A lone tryptophan stands out in this binding site, amid helices bearing both greasy and charged side chains. The target is an RNA polymerase sigma-70 region 2 domain-containing protein from Planococcaceae, and the binder is an antibody Fv. All structures and binding effects here are computed predictions, not measurements.

Target sequence: MEMKSEENEFTIYKNRHLLDEIYEKYSRTIWNILCRRPFTDEMKEKIMVETFQQLWIQSKGIKLTGLLVVSILKERILFFEQR

Starting antibody: VH: QVQLVQSGAEVRKPGASVKVSCKASGDSFSNFQISWVRQAPGQGLEWMGSIWPVVGAAAYAQKFQGRVTITADESTSTAYMELSSLRSEDTAIYYCARYYVALFGFGSWGKGTLVTVSS VL: DIQMTQSPSTLSASIGDRVTITCRASEGIDNFLAWYQQKPGKAPKLLIYKASNLESGAPSRFSGSGSGTDFTLTISSLQPDDFATYYCQQVYDPLPTFGGGTKLEIK

Computed backbone of the complex, before any changes:
């Protein structure tokens, strides 16, 4: 029980640092990707916010990777374009 | 809209394992998060675990940790859930569902696979 | 784990009634809550997402409200097609727990 709790805290801590690193490294790149689409600034901001909300949620339980970040962004873009 | 087609009903003895499949139609399977949710007779919904096929990253409910394995095969657009060391209380309908990032929710569900565990 | 408590467990109502189903989270979940409708022998169907957004194709008589810990699902005028079991689910963390369900029955 204590071992599982400590592992969970360590995993969450690592993911928060990774999330900050991903945001600092990729936020401009993600924004530029969104700018290649026919989205308003309001739409791009919403996609950006929701992408990072989703990453934050997932970081509480799984290890984030660059491939996962791109996958989540692509799904968000595709869903928004279908509407 | 994604269609999720699950494998057929299964009967098992206690102590055995079962593997249920969930084939997704449409594009972009690797971008999906697929979850497994079960429902025992007359009971509510219980989340078991999820997978992101693009990286093979899976997460499991603590209750099932060590007994459940969730995998995905991108070439066939199919997710799998294998539950081991079966007990009678594992008798349930097992659903696969697709999580939609934009909805923060499960917008597509398979029809369910009945797994019956009896001696 | 975030506990989701639904009430009532069973609700009897008549066609045309306004019904309200409640869901309480054991800790704050912002608005990351979904509502599902499930009819006997069928898979659940997403009805409301992010606490208050009606899913495409869902009837406008359904609405959701709340944030933090207290949430409600409202049916403004009950129709025959609405007799089902309703589940809330938090998606605030990677362990997306469900409430126990509310079975809505005809009176």
């Amino acid at each position: 029980m204590e071992m599982k709790s400590e592992e969970n805290e360590f995993t969450i801590y690592k993911n928060r640092h990774l999330l900050d690193e991903i945001y600092e490294k990729y936020s401009r790149t993600i924004w530029n990707i969104l700018c290649r689409r026919p989205f308003t600034d309001e739409m791009k901001e919403k996609i950006m916010v929701e992408t990072f909300q989703q990453l934050w949620i997932q970081s509480k339980g799984i290890k984030l990777t660059g491939l996962l970040v791109v996958s989540i962004l692509k799904e968000r873009i595709l869903f928004f374009e279908q509407r | 809209q994604v269609q999720l087609v699950q494998s057929g009903a299964e009967v098992r003895k206690p102590g055995a394992s079962v593997k249920v499949s969930c084939k997704a139609s449409g594009d972009s399977f690797s971008n999906f998060q697929i979850s497994w949710v079960r429902q025992a007779p007359g009971q509510g919904l219980e989340w078991m675990g999820s997978i992101w096929p693009v990286v093979g990253a899976a997460a499991y409910a603590q209750k099932f940790q060590g007994r459940v394995t969730i995998t995905a095969d991108e070439s066939t657009s199919t997710a799998y859930m294998e539950l081991s060391s079966l007990r009678s209380e594992d008798t349930a309908i097992y659903y696969c569902a697709r999580y939609y990032v934009a909805l923060f929710g499960f917008g597509s569900w398979g029809k369910g696979t009945l797994v019956t565990v009896s001696s | 784990d975030i506990q989701m408590t639904q009430s009532p467990s069973t609700l009897s109502a008549s066609i045309g009634d306004r019904v309200t189903i409640t869901c309480r989270a054991s800790e704050g979940i912002d608005n990351f809550l979904a509502w599902y409708q499930q009819k006997p022998g069928k898979a659940p169907k997403l009805l409301i997402y992010k606490a208050s957004n009606l899913e495409s194709g869902a009837p406008s008589r359904f609405s959701g409200s709340g944030s933090g810990t207290d949430f409600t699902l409202t049916i403004s005028s009950l129709q025959p097609d609405d007799f089902a079991t309703y589940y809330c689910q938090q998606v605030y963390d990677p362990l997306p727990t469900f409430g126990g369900g509310t079975k809505l029955e005809i009176k």

HC and LC denote the antibody's heavy and light chains, each numbered sequentially. Every mutant is built on and compared with the reference, the best design so far, which is initially the starting antibody.

## Mutant 1

HC V101 packs against target Q54, I72 and E75, and LC P94 against target K60 and G61. Does changing V to L at HC position 101 and P to D at LC position 94 cost any binding?

Yes, predicted binding falls sharply, and no reliable pose emerges. Leucine may crowd a snug spot, or aspartate may loosen a loop that proline stiffens.

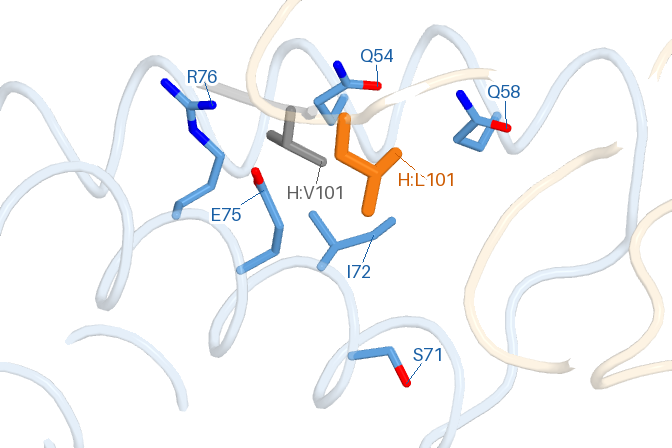
V to L at HC position 101 near target Q54, I72 and E75, with the old side chain gray, the new one orange and the target's residues blue. The close-ups each come from a single predicted structure, whose polar contacts are dashed; the text goes by what most predictions agree on, which may be fewer bonds.

## Mutant 2

HC S28 has no lasting target contact, while HC F104 lies against target E50, Q53, Q54 and I57. With S to W at position 28 and F to V at position 104, is binding weaker or stronger?

Much weaker, most likely: the model cannot place the antibody with confidence. Valine probably covers too little of the helix, though the tryptophan could also interfere.

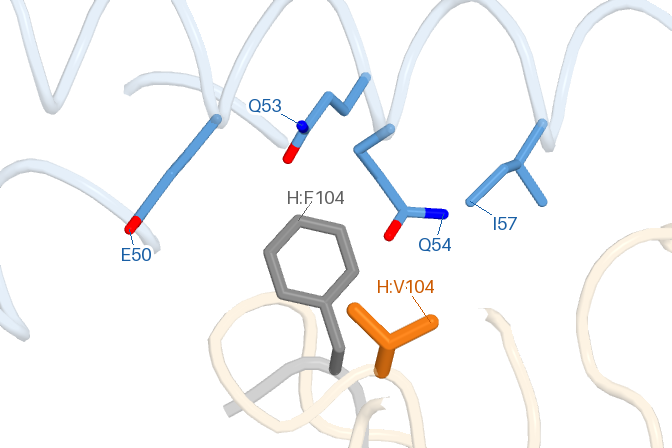
F to V at HC position 104, with target E50, Q53, Q54 and I57.

## Mutant 3

LC F32 rests on target Q53 and I57. Which way does binding move with F to L at LC position 32, plus S to T at HC position 28, which makes no steady contact?

Neither way, by prediction, so the reference stays. Leucine touches the same two residues, and threonine finds no partner. A nonpolar side chain seems sufficient at LC 32, even without a ring.

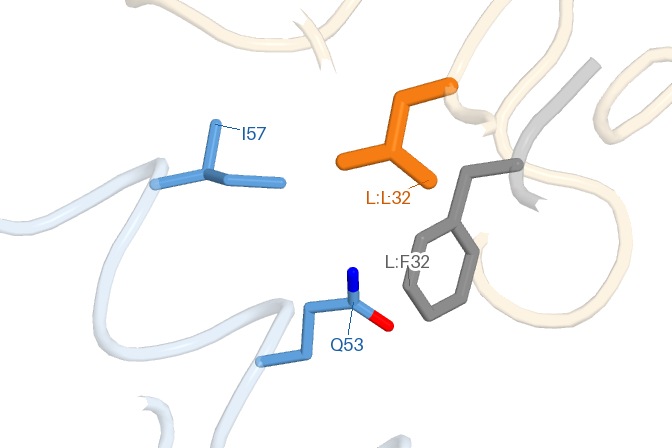
F to L at LC position 32, with target Q53 and I57.

## Mutant 4

HC W52 hydrogen-bonds to target Q58 and packs against it, I62, L68 and I72. HC V55 grazes target T65, L67 and L68. Do W to L at position 52 and V to A at position 55 favour binding or disfavour it?

They strongly disfavour it in the model, leaving no credible pose. Both side chains shrink, probably uncovering a hydrophobic patch, and leucine cannot supply tryptophan's hydrogen bond.

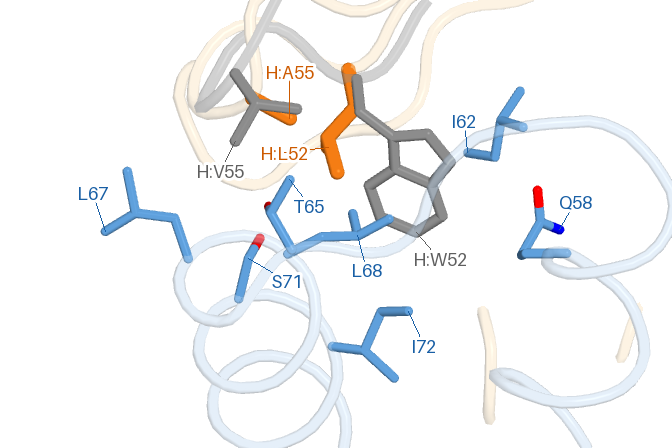
W to L at HC position 52 and V to A at 55, overlaid on the reference pose near target Q58, I62, L68 and I72.

## Mutant 5

LC D93 only brushes target K60, and LC L95 has no regular contact. Do D to H at position 93 and L to Y at position 95 improve complementarity?

Yes, predicted binding improves, and this becomes the reference. LC Y95 packs against target G61, while LC H93 skims target I57. HC V54 gains contact with target L67, and LC P94 with target I57. Glycine leaves backbone exposed, which may suit a flat ring, but either change could be responsible.

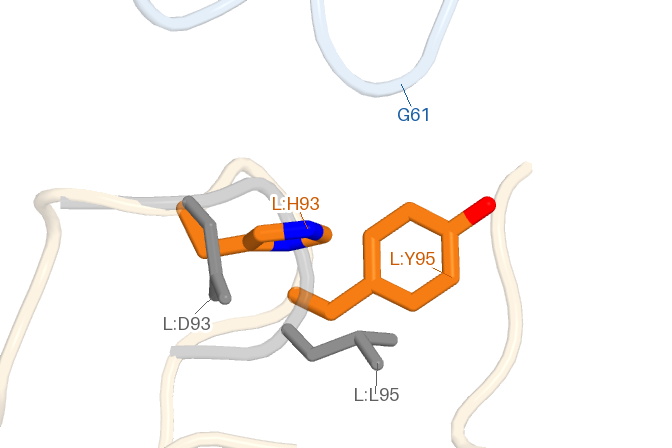
D to H at LC position 93 and L to Y at 95 near target G61, with the old binder overlaid on the new pose.

## Mutant 6

Neither HC A58 nor LC D30 steadily touches the target. Is there a cost to binding from A to P at HC position 58 and D to L at LC position 30?

No, a gain is predicted, and both changes carry forward. LC L30 settles against target W56, and LC Y92 adds packing on target K60. HC W52 loses its hydrogen bond to target Q58, and HC V55 its contact with target L67. Leucine plausibly suits tryptophan's greasy face better than aspartate, though the proline might help indirectly.

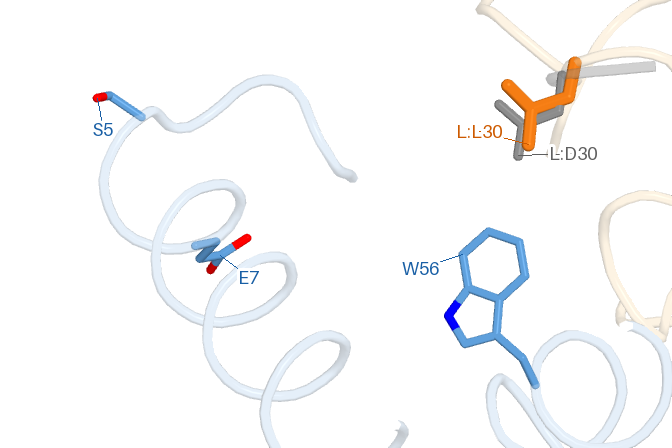
D to L at LC position 30, with target W56, S5 and E7.

## Mutant 7

HC Y99 packs against and hydrogen-bonds to target Q54, and HC L103 leans on target F79. Would Y to P at position 99 and L to R at position 103 weaken or strengthen binding?

A severe weakening is expected, with no dependable pose. Proline may distort the loop as well as remove tyrosine's contacts, while arginine replaces a hydrophobic partner with a charge.

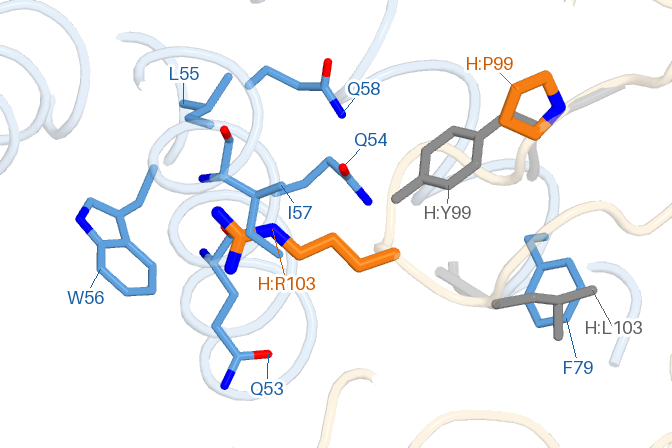
Y to P at HC position 99 and L to R at 103, overlaid on the reference pose near target Q54 and F79.

## Mutant 8

HC N31 touches and hydrogen-bonds to target S71. HC Q33, initially bonded to target Q58, now has no steady contact. Where does binding go with N to V at position 31 and Q to F at position 33?

Steeply downward, the model suggests, and the placement becomes uncertain. Valine's side chain cannot hydrogen-bond, and phenylalanine may be too bulky.

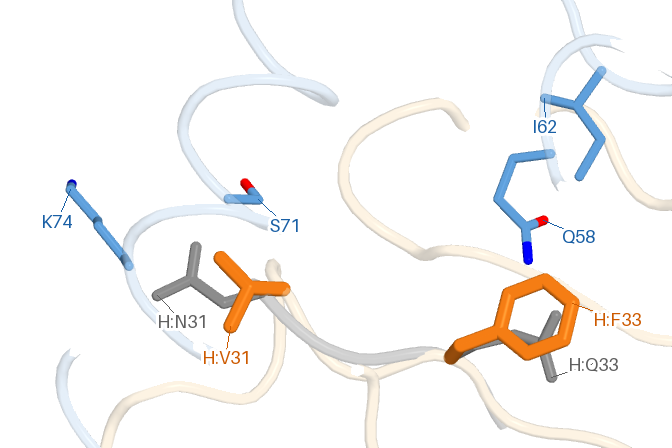
N to V at HC position 31 and Q to F at 33, overlaid on the reference pose near target Q58 and S71.

## Mutant 9

LC H93 lightly touches target I57 and K60. Does H to N at position 93 favour binding or disfavour it?

It favours predicted binding, giving a new reference. LC N93 packs against target K60, LC Y95 hydrogen-bonds to the backbone of target G61, and HC W52 regains its bond to target Q58. LC P94 loses contact with target I57. The smaller, neutral amide may let the loop seat better.

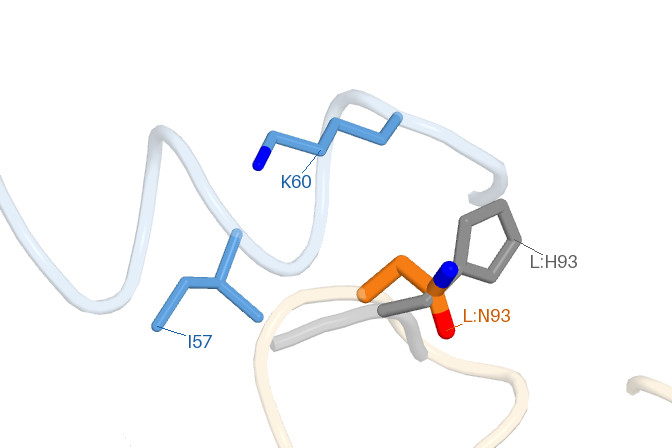
H to N at LC position 93, with target I57 and K60.

## Mutant 10

HC V54 packs against target L67 and L68, and HC V55 against target L68. Do V to E at position 54 and V to L at position 55 improve the fit?

No, computed binding worsens greatly, and the pose shifts. HC E54 has no steady contact, and HC L55 meets target I62. The hydrogen bond from HC W52 to target Q58 disappears, as does the packing of HC A102 on target R76 and HC L103 on target F79. A charge probably suits the leucine patch poorly, though added bulk at 55 may contribute.

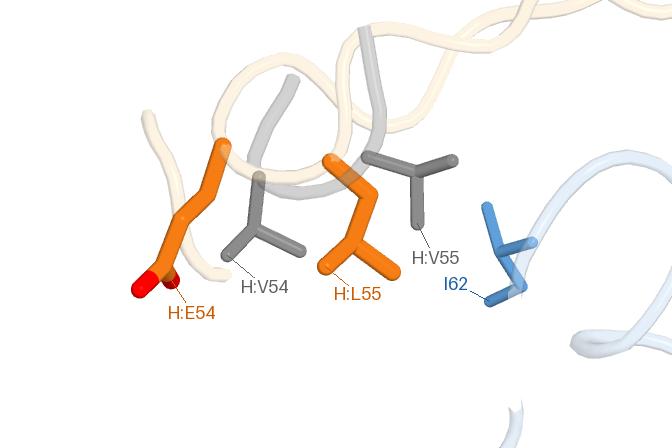
V to E at HC position 54 and V to L at 55 near target I62, with the old binder overlaid on the new pose.

## Mutant 11

HC V101 now nestles among target Q54, I72, E75 and R76, with backbone hydrogen bonds to Q54 and E75. Does V to W at position 101 cost any binding?

Yes, a large loss is predicted, with no trustworthy pose. This change acts alone, and together with the earlier leucine it suggests a space too tight for larger side chains.

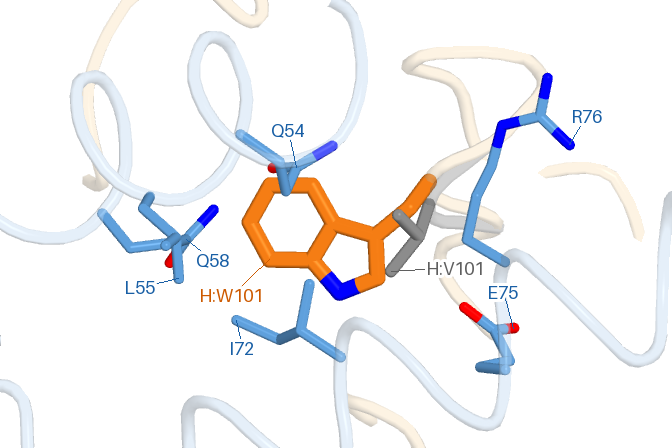
V to W at HC position 101, overlaid on the reference pose near target Q54, I72, E75 and R76.

## Mutant 12

HC Y99 hydrogen-bonds to target Q54. LC Y92 packs against target W56 and K60, with a backbone hydrogen bond to K60. Is binding weaker or stronger with Y to F at both positions?

Far weaker, most likely, and no convincing pose appears. Only two hydroxyls are removed. The bond to target Q54 may depend on one, but the contacts show no clear role for the other.

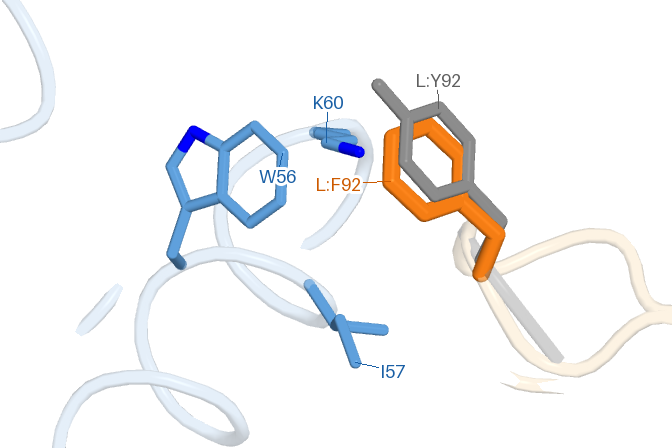
Y to F at LC position 92, overlaid on the reference pose near target W56, I57 and K60.

## Mutant 13

LC K50 forms a salt bridge with target E50 and a hydrogen bond with target Q53. In which direction does K to D at position 50 move binding?

Sharply downward in the prediction, which finds no secure placement. Reversing the charge probably turns attraction to target E50 into repulsion.

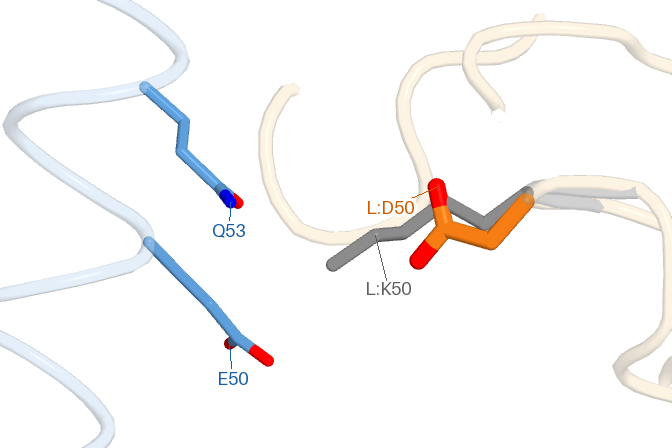
K to D at LC position 50, overlaid on the reference pose near target E50 and Q53.

## Mutant 14

LC Y49, in the framework, grazes target R83, while LC Y92 lies against target W56 and K60. Do Y to R at position 49 and Y to H at position 92 favour binding?

They heavily disfavour modelled binding, and the pose is unresolved. The new arginine may repel target R83, and histidine offers target W56 a smaller, more polar ring.

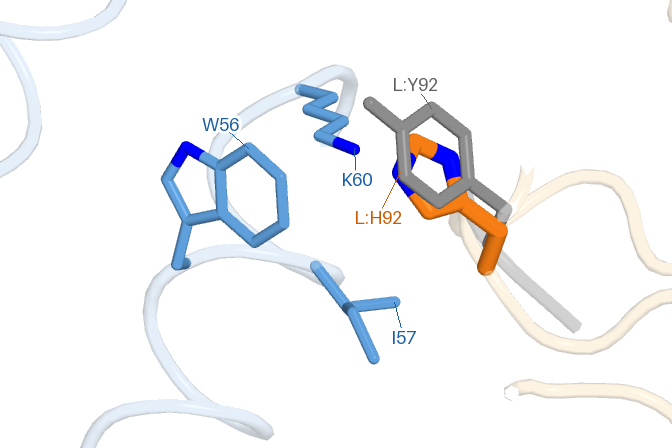
Y to H at LC position 92, overlaid on the reference pose near target W56, I57 and K60.

## Mutant 15

HC F104 now covers target Q53, Q54 and I57. Does F to N at position 104 improve complementarity?

No, predicted binding is much worse, without a reliable pose. Although glutamines are polar, their carbon stems and the neighbouring isoleucine apparently prefer a broad nonpolar ring to a small amide.

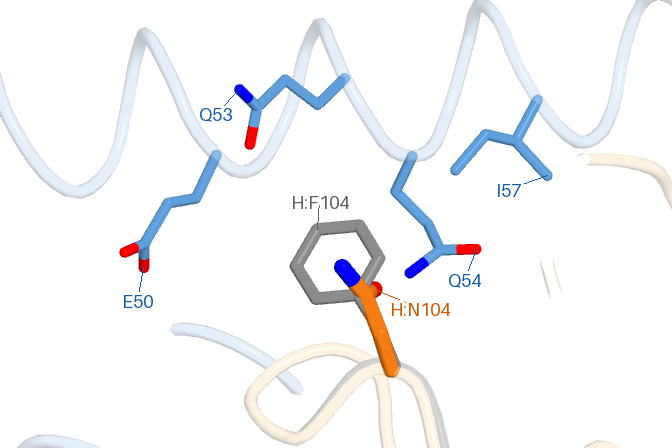
F to N at HC position 104, overlaid on the reference pose near target Q53, Q54 and I57.

## Mutant 16

HC R98 makes a salt bridge with target E75, and HC F104 sits on target Q53, Q54 and I57. Do R to S at position 98 and F to A at position 104 carry a cost?

Yes, a heavy one is expected, and the model settles on no clear pose. Serine cannot form the salt bridge, but losing the ring might suffice, so the arginine's share is unknown.

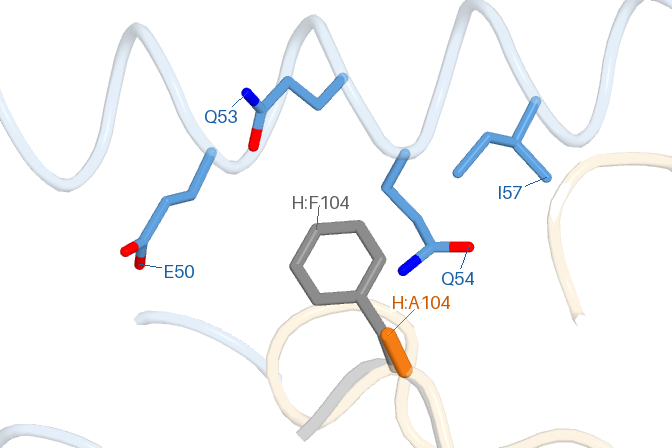
F to A at HC position 104, overlaid on the reference pose near target Q53, Q54 and I57.

## Mutant 17

HC Y100 touches target F79, and LC P94 fits against target Q58, K60, G61 and I62. Would Y to S at HC position 100 and P to T at LC position 94 make binding weaker or stronger?

Weaker, most likely, though less drastically. HC S100 has no steady contact, and LC T94 keeps only target Q58 and G61. HC V101 loses its backbone bond to target E75 and its packing on R76, and LC N93 leaves target K60. A new backbone bond between HC A102 and target R76 apparently cannot offset the reduced packing.

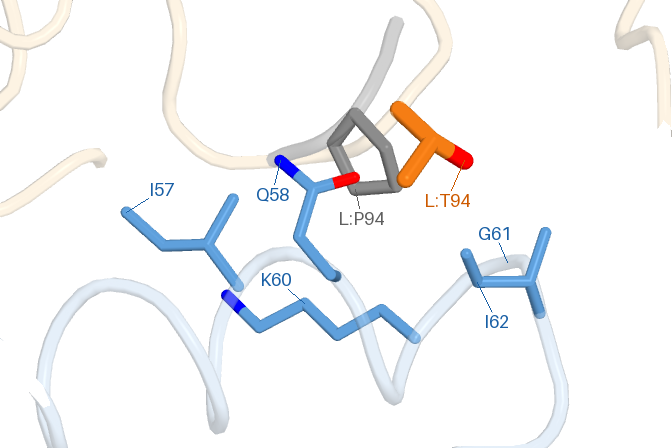
P to T at LC position 94, with target Q58, K60, G61 and I62.

## Mutant 18

LC F32 packs against target Q53 and I57, and LC Y92 against target W56 and K60. Which way does binding go with F to Q at position 32 and Y to F at position 92?

Far downward, by prediction, with no credible placement. Glutamine may be too polar where leucine is tolerated, or the tyrosine's hydroxyl may matter; neither is tested alone.

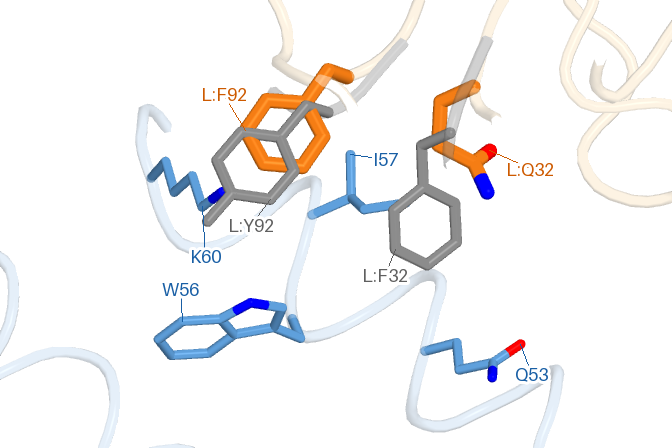
F to Q at LC position 32 and Y to F at 92, with target Q53, W56, I57 and K60.

## What the target wants

Mutant 9 is the best design overall, predicted to bind far better than the start, with a moderately confident interface. It carries A to P at HC position 58 and, in LC, D to L at 30, D to N at 93 and L to Y at 95.

Final antibody: VH: QVQLVQSGAEVRKPGASVKVSCKASGDSFSNFQISWVRQAPGQGLEWMGSIWPVVGAPAYAQKFQGRVTITADESTSTAYMELSSLRSEDTAIYYCARYYVALFGFGSWGKGTLVTVSS VL: DIQMTQSPSTLSASIGDRVTITCRASEGILNFLAWYQQKPGKAPKLLIYKASNLESGAPSRFSGSGSGTDFTLTISSLQPDDFATYYCQQVYNPYPTFGGGTKLEIK

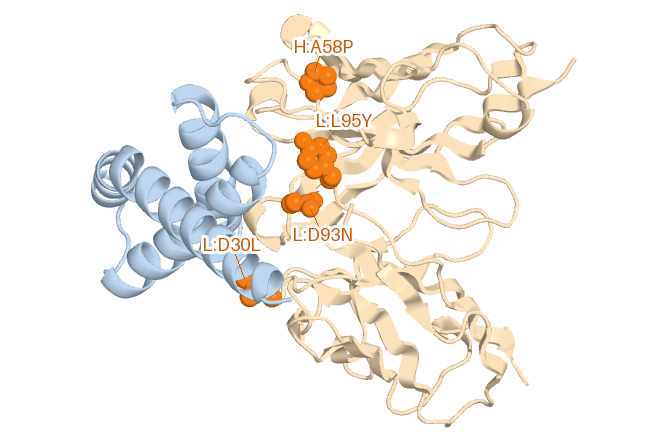
The final complex, with the target pale blue, the binder pale orange and side chains that differ from the start as orange spheres.

The predictions favour a compact valine at HC 101, a large nonpolar ring at HC 104 and a positive charge at LC 50 facing target E50. Single changes support these three, along with asparagine over histidine at LC 93.

Evidence from paired changes is less certain. It favours hydrophobic cover from HC W52, V54 and V55 around target L68, HC Y100 and L103 on target F79, and LC L30 and Y92 on target W56. LC P94 and Y95 suit the loop at target G61, and LC 32 accepts phenylalanine or leucine. HC N31, R98 and Y99 supply polar partners for target S71, E75 and Q54, respectively.

The predictions argue against enlarging HC 101, shrinking HC 104, reversing the charge at LC 50 and, more tentatively, placing charges against hydrophobic patches or replacing the interface tyrosines.